The target is a helix-turn-helix transcriptional regulator from Alphaproteobacteria: MELTQELCKAARGLKQWSVKELAEASGLSVDTLRSFESGRTKRLSVGNQNAAVTAFEAAGIEFIPENGGGAGVRFSERGVDGQ

The starting binder is a nanobody (VHH): QVQLVESGGGSVQAGGSLRLSCAASGYSLYDYWVGWFRQAPGKEREGVAALLAKLGVTYYADSVKGRFTVSLDNAKNTVYLQMNSLKPEDTALYYCAATDKSIVHQLDPSKYDYWGQGTQVTVSA

Predicted complex (target, then binder):
């Protein structure tokens, strides 16, 4: 599944994370993430994409691949992580 | 300077449980990456679990996912590693470690600055 800028922004929204907080959780630079989310960089490298996705998953976010509908993002477990 | 003290190690039979504690002085662990690492005789030190509590982020090695849980009691400034369904291959000296740096590979021991002295876990068949 490809991490798009829209999915990244949505996942950050679910966590109420700033770009800086995503950078801290993932180990990616703030500039890398800002350039990606603004559209200046069209795609994250495979390594940077994996780091961002892994950070969100480690924070209780699940990415849903296309399966007849569009790709999405949701909380991985209802009410267990304090929501 | 951060000082970390592990406790809770011991001997158990396979299938048993232990909870390790890592108490810190000097700094609040809430803002630090805290990792649990282990080293068995003749093996390299390997990452087991990591936590950044302020962001609610946890990482686990594949070998312990579903069996081990890392958590923080912020009031006691203590990180726990709950180890369930223990196997003989979990036998090792367990260390907690911390860093306030941003890190890319959260289970890489070379990324952590502060280390405890370790607590032994022995799991018999």

Residues are numbered sequentially along each chain, not by an antibody scheme. The site on the target centers on two helical patches, one with Glu21, Glu24, Ala25 and Ser26, the other with Thr54, Ala55, Ala58 and Ala59, together with the loop residues Trp17 and Gly27. Of the nanobody's three binding loops, CDR2 supplies most of the starting contacts, with CDR1 and CDR3 adding the rest.

Every structure here is predicted, and every verdict on binding is computed from those structures rather than measured. Each variant is built on, and compared with, the working design, meaning the best design so far.

## Variant 1: positions 54 and 56

The nanobody's lysine 54 changes to proline and glycine 56 to leucine, both in CDR2. Lys54 forms a salt bridge with target Glu24, while Gly56 only grazes target Ala58 and Ala59.

The result is a large predicted loss, and no reliable bound arrangement emerges. Proline removes the positive charge, and both substitutions restrict the backbone, so either could be responsible.

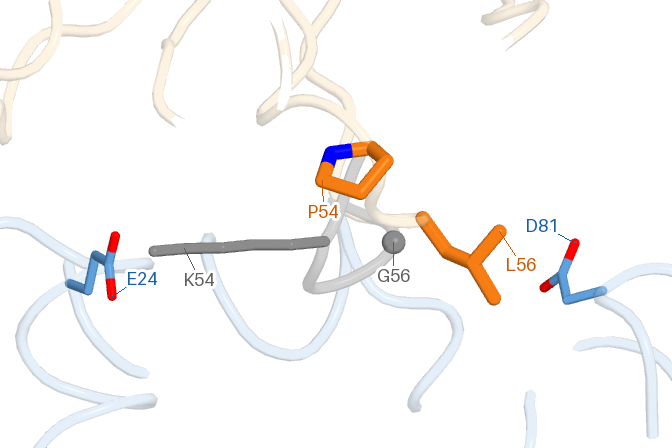
Lysine 54 to proline and glycine 56 to leucine are laid onto the earlier pose, with old side chains in gray, new ones in orange, and target Glu24 and Asp81 in blue. Each close-up shows one of several predicted models, with close polar atoms joined by dashes; the text goes by what most predictions agree on, which may be fewer bonds.

## Variant 2: position 103

In CDR3, isoleucine 103 changes to proline. Ile103 makes only glancing contact with target Ser26 and Gly27.

The modelled interaction gets stronger, and Pro103 joins the working design. Proline touches the same residues just as lightly, but binder Tyr59 gains a hydrogen bond to the backbone of target Ala55, and binder Ser102 settles against target Glu24. The proline ring may help by holding the loop in a suitable shape.

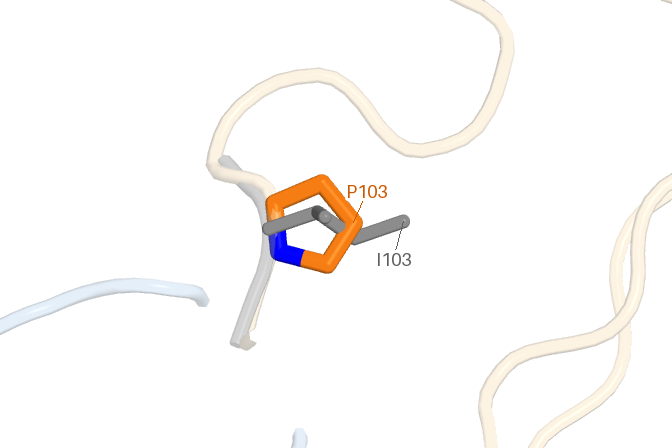
Isoleucine 103 to proline is shown, with no target residue close enough to draw.

## Variant 3: positions 52 and 59

This variant takes leucine 52 to isoleucine and tyrosine 59 to phenylalanine in CDR2. Leu52 rests against target Glu24. Tyr59 lies on target Thr54 and Ala58 and hydrogen-bonds to the target backbone at Ala25 and Ala55.

It underperforms badly in silico, leaving no dependable model of the complex. Losing the tyrosine hydroxyl is a plausible cause, but the altered branching at position 52 could matter too.

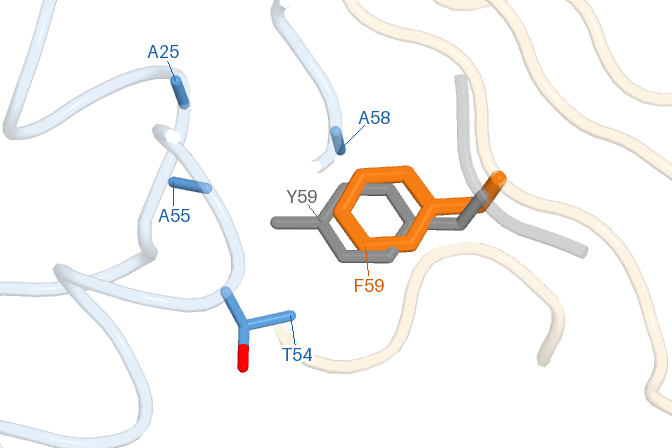
Tyrosine 59 to phenylalanine appears with target Ala25, Thr54, Ala55 and Ala58.

## Variant 4: position 57

Valine 57 changes to phenylalanine. This CDR2 valine nestles against target Trp17 and Ala58.

The modelled interaction gets much weaker, and the nanobody's placement becomes uncertain. Both side chains are hydrophobic, so size is the likely problem: a space that suits valine may not admit an aromatic ring.

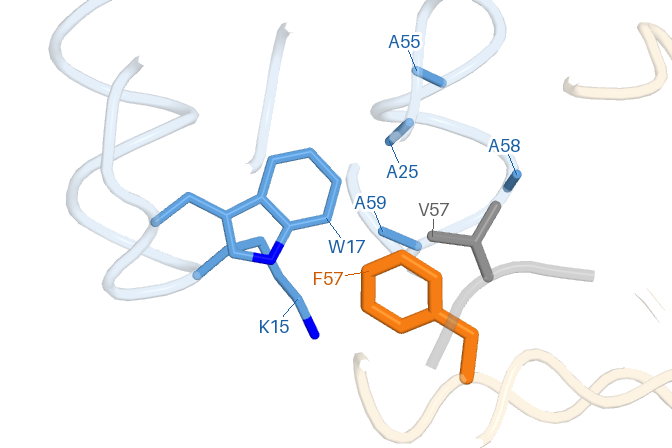
Valine 57 to phenylalanine is shown among target Lys15, Trp17, Ala25, Ala55, Ala58 and Ala59.

## Variant 5: position 58

The substitution is threonine 58 to isoleucine in CDR2. The backbone of binder Thr58 hydrogen-bonds to the backbone of target Ala58.

This brings a predicted gain, and Ile58 is carried forward. The backbone bond persists, while binder Tyr59 loses its bond to target Ala55, so the contacts do not explain the improvement.

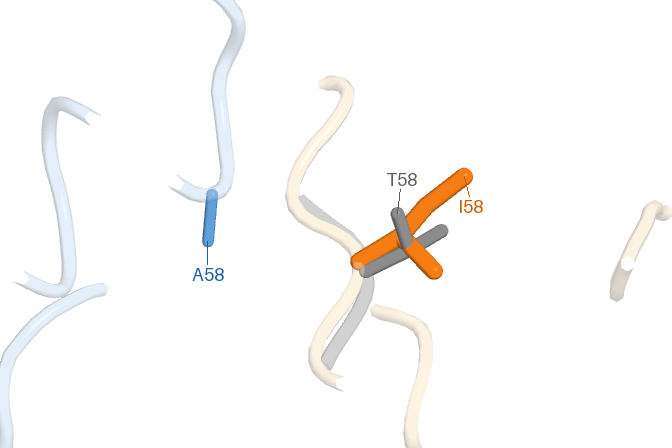
Threonine 58 to isoleucine appears beside target Ala58.

## Variant 6: position 58

Next, isoleucine 58 changes to valine, at the residue whose backbone pairs with target Ala58.

The modelled interaction is essentially unchanged, and the working design keeps Ile58. Valine preserves the backbone bond. Since it is shaped like threonine yet performs like isoleucine, this position may prefer a nonpolar side chain.

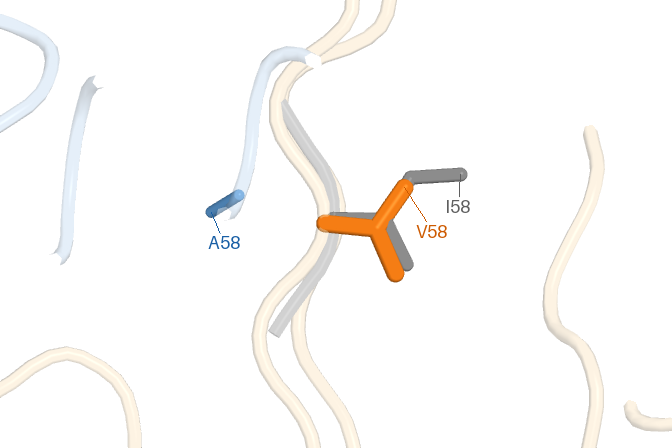
Isoleucine 58 to valine appears beside target Ala58.

## Variant 7: positions 55 and 102

Leucine 55 changes to methionine in CDR2, and serine 102 to leucine in CDR3. Leu55 sits against target Trp17, Glu21 and Ala25, while Ser102 skims target Ala23, Glu24 and Gly27.

A large predicted loss follows, with no trustworthy pose to inspect. Flexible methionine may fit less snugly, or Leu102 may crowd the interface, and the two effects cannot be separated.

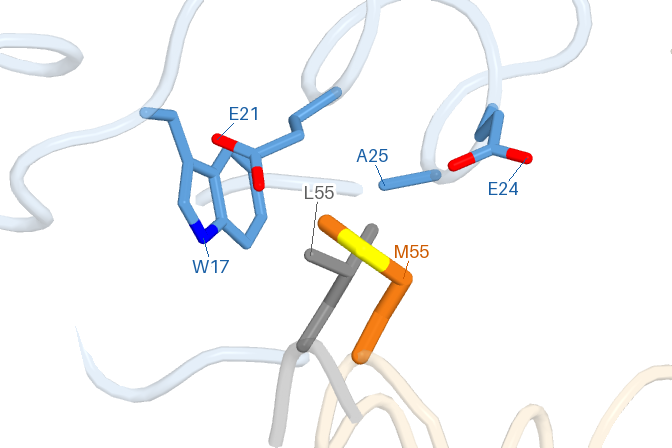
Leucine 55 to methionine is shown with target Trp17, Glu21, Glu24 and Ala25.

## Variant 8: position 55

Here leucine 55 changes to valine, shortening the side chain that meets target Trp17, Glu21 and Ala25.

The variant underperforms by a wide margin in silico. Val55 still touches Trp17 and Glu21 and adds a backbone hydrogen bond to Trp17, but no longer reaches Ala25. Binder Val57 now contacts that alanine, and binder Val104 meets target Gly27. These additions apparently cannot replace the fit of leucine.

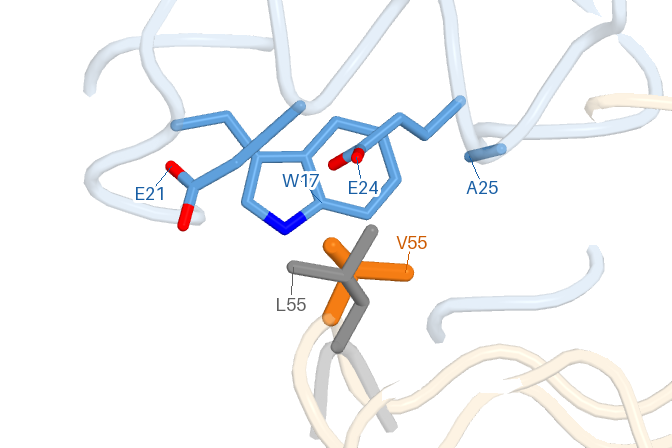
Leucine 55 to valine is shown with target Trp17, Glu21, Glu24 and Ala25.

## Variant 9: position 55

Changing leucine 55 to isoleucine keeps the size of the side chain facing target Trp17, Glu21 and Ala25, but moves its branch point.

The modelled interaction gets weaker. Ile55 retains those partners and also contacts target Glu24, so lost contacts are not the explanation. Branching next to the backbone, shared with valine, may suit this position poorly.

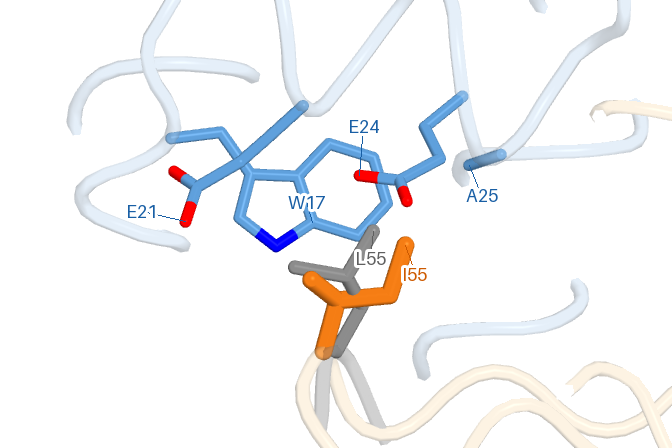
Leucine 55 to isoleucine is shown with target Trp17, Glu21, Glu24 and Ala25.

## Variant 10: position 33

In CDR1, tryptophan 33 changes to asparagine. Trp33 lies against target Ala25.

The outcome is a predicted loss. Asn33 has no consistent target contact, and binder Tyr59 loses its hydrogen bond to the Ala25 backbone, although binder Val104 gains contact with target Gly27. The large indole ring probably supports neighboring side chains as well as touching the target.

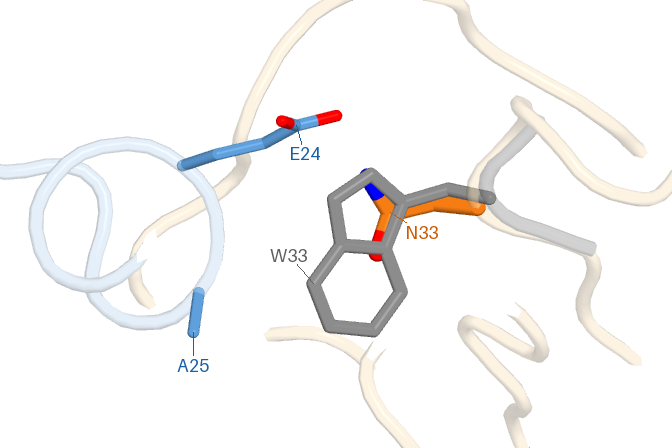
Tryptophan 33 to asparagine appears with target Glu24 and Ala25.

## Variant 11: position 33

Tryptophan 33 now changes to serine, putting a very small side chain in place of the ring on target Ala25.

The modelled interaction becomes far weaker. Ser33 makes no lasting contact, the nanobody shifts, and binder Tyr59 and Gln106 both lose their hydrogen bonds to the Ala25 backbone. This strengthens the inference that the bulk of Trp33 helps align the interface.

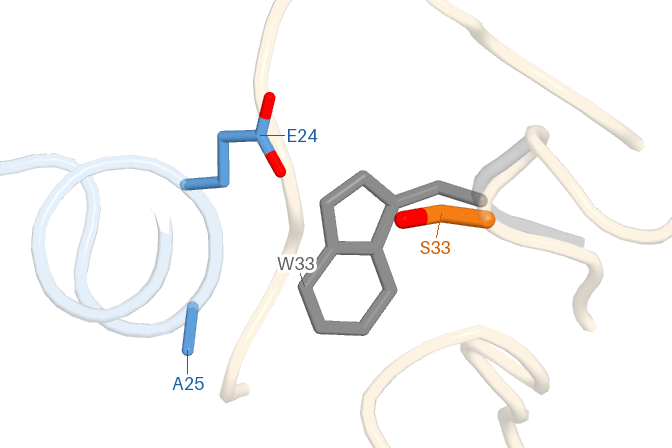
Tryptophan 33 to serine appears with target Glu24 and Ala25.

## Variant 12: position 54

The substitution is lysine 54 to tyrosine, at the salt bridge with target Glu24.

The predicted loss is large. Tyr54 hydrogen-bonds to Glu24 and leans against it, while binder Leu55 loses contact with target Ala25. A neutral hydrogen bond seems a poor replacement for charge pairing at this acidic patch.

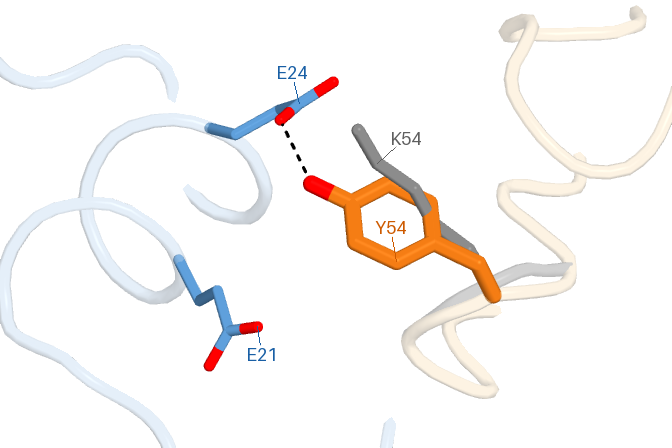
Lysine 54 to tyrosine is shown with target Glu21 and Glu24.

## Variant 13: position 104

In CDR3, valine 104 changes to histidine. Val104 only brushes target Ser26 and Gly27.

The variant performs about equally in silico, so the working design stays as it is. His104 makes the same faint contacts, suggesting an edge position with room for different side chains.

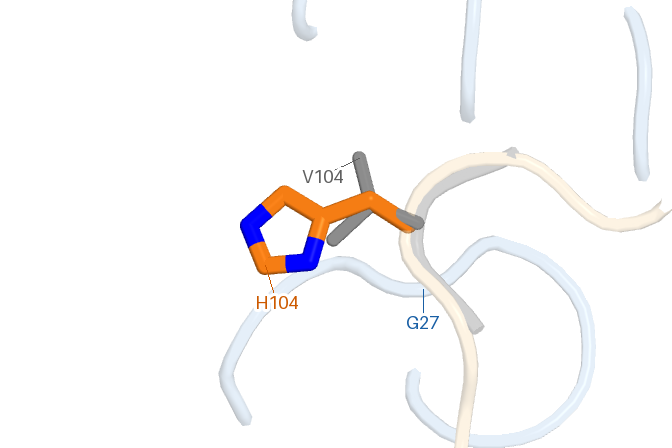
Valine 104 to histidine appears near target Gly27.

## Variant 14: positions 52 and 103

Leucine 52 changes to serine and proline 103 to valine. In the current working design, Leu52 lightly touches target Glu24, and Pro103 grazes target Gly27.

The modelled interaction weakens sharply, and the complex has no convincing arrangement. Serine removes hydrophobic bulk from CDR2 and valine may loosen CDR3, but neither can be blamed alone.

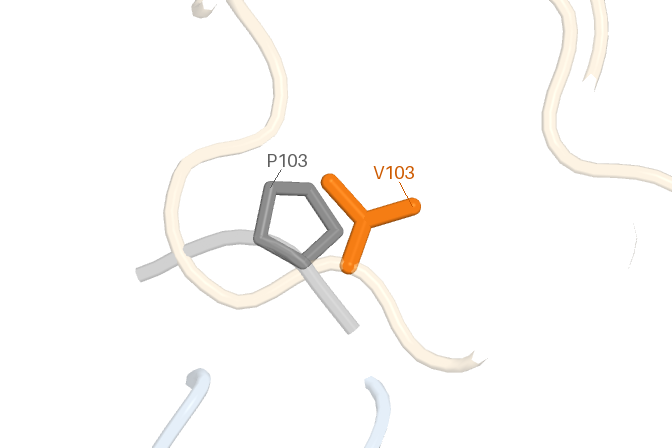
Proline 103 to valine is shown, with no target residue near enough to draw.

## Variant 15: positions 104 and 111

This variant takes valine 104 to threonine and lysine 111 to glutamate, both in CDR3. Val104 skims target Ser26 and Gly27, and Lys111 has no regular contact with the target.

It outperforms the working design in silico, and both substitutions are kept. Thr104 remains a light contact, Glu111 finds no steady target partner, and binder Leu55 loses its contact with target Ala25. The contacts do not account for the gain, which can be credited only to the pair.

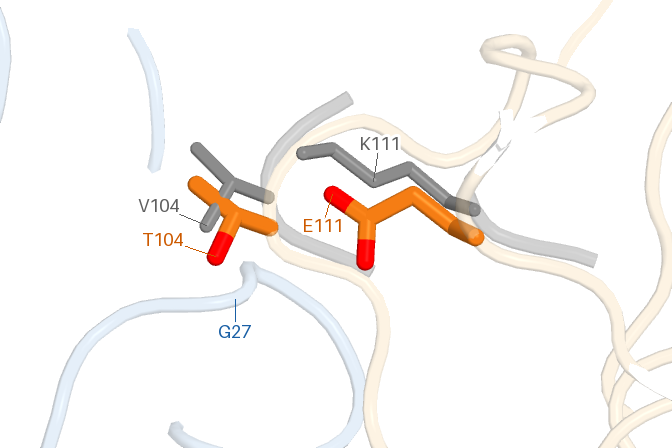
Valine 104 to threonine and lysine 111 to glutamate are shown with target Gly27.

## Variant 16: position 113

Aspartate 113 changes to lysine, reversing the charge of a CDR3 residue with no stable target contact.

A predicted gain results, and Lys113 enters the working design. It has no stable target contact either. An effect on loop shape or longer-range electrostatics is possible, though the previous gain moved the net charge the opposite way.

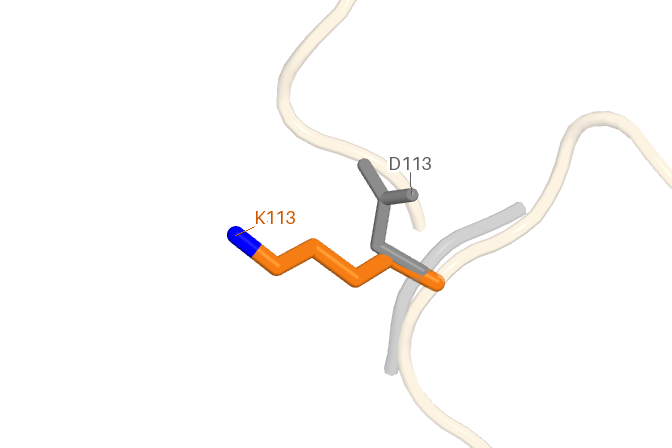
Aspartate 113 to lysine is shown, with no target residue close enough to draw.

## Variant 17: positions 55 and 103

Leucine 55 changes to isoleucine, and proline 103 returns to isoleucine. At this stage Leu55 contacts target Trp17, Glu21 and Glu24, while Pro103 just reaches target Gly27.

The combination underperforms in silico. Ile55 touches target Trp17, Glu21 and Ala25 and makes a backbone hydrogen bond to Trp17. However, binder Val57 loses contact with target Ala58, and binder Gln106 loses a hydrogen bond to the backbone of target Ser26. The result agrees with the single substitutions, which favor Leu55 and Pro103 over isoleucine.

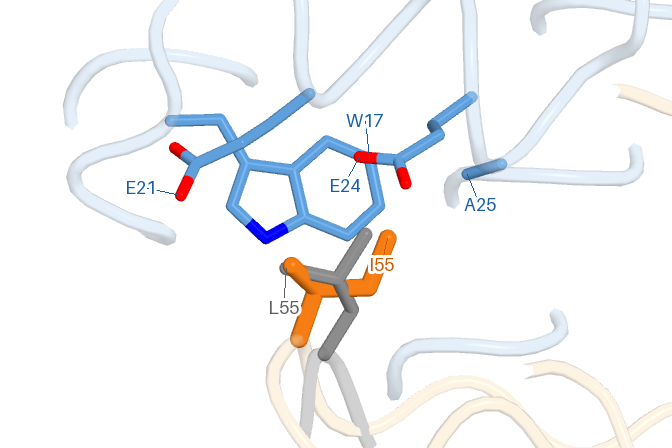
Leucine 55 to isoleucine appears with target Trp17, Glu21, Glu24 and Ala25.

## Variant 18: position 52

Leucine 52 changes to glycine, removing a side chain that rests on target Glu24.

The modelled interaction gets much weaker. Gly52 has no steady contact, binder Lys54 loses its salt bridge to Glu24, and binder Leu55 trades target Trp17 for Ala25. New contacts from binder Val57 to target Ala59 and binder Ser102 to target Glu24 do not compensate. Leu52 probably braces CDR2 so that its neighbors meet their partners.

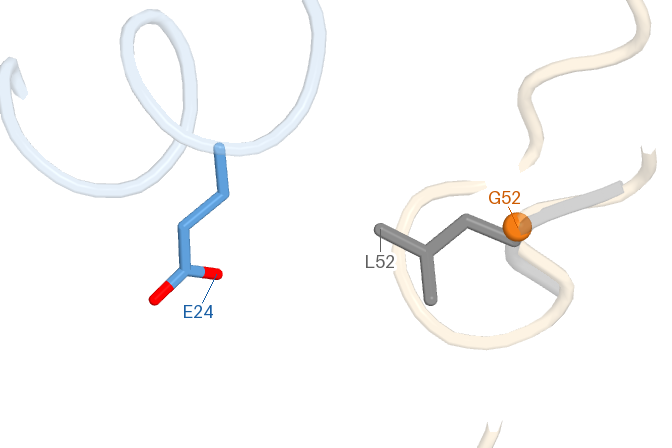
Leucine 52 to glycine appears beside target Glu24.

## The resulting design and what the target favors

The best design overall is variant 16, a large predicted gain over the start. It carries threonine 58 to isoleucine, isoleucine 103 to proline, valine 104 to threonine, lysine 111 to glutamate and aspartate 113 to lysine.

Its sequence is: QVQLVESGGGSVQAGGSLRLSCAASGYSLYDYWVGWFRQAPGKEREGVAALLAKLGVIYYADSVKGRFTVSLDNAKNTVYLQMNSLKPEDTALYYCAATDKSPTHQLDPSEYKYWGQGTQVTVSA

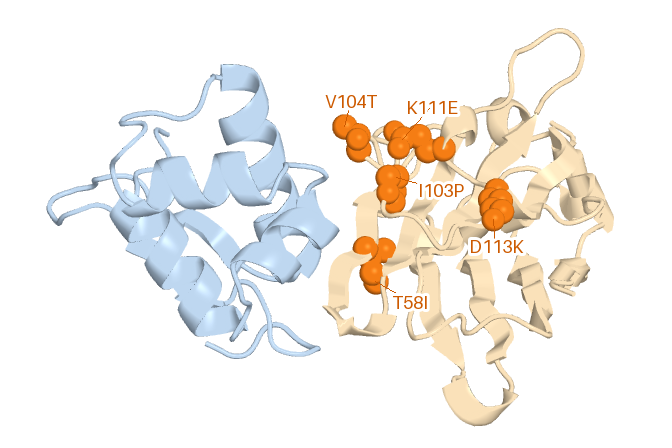
The whole final complex shows the target in pale blue and the binder in pale orange, with side chains that differ from the start as orange spheres.

The final interface is confidently predicted and rests mainly on CDR2, helped by binder Trp33 and Gln106. The predictions favor a positive charge, Lys54, opposite target Glu24, with the hydrophobic bulk of Leu52 nearby. Against target Trp17 they favor closely fitted aliphatic side chains, leucine at binder position 55 and a compact valine at 57. Target Ala25 is best met by the large ring of Trp33, with Tyr59 and Gln106 hydrogen-bonding to its backbone, although Tyr59 is never changed alone and Gln106 is untested.

The predicted gains come from side chains outside this core: a nonpolar residue at binder position 58, whose backbone pairs with target Ala58, and, in CDR3, Pro103, Lys113 and the pair Thr104 and Glu111. The predictions argue against shrinking Trp33 or Leu52, removing the charge of Lys54, reshaping Leu55 or putting a bulky ring in place of Val57, even where a replacement adds contacts of its own.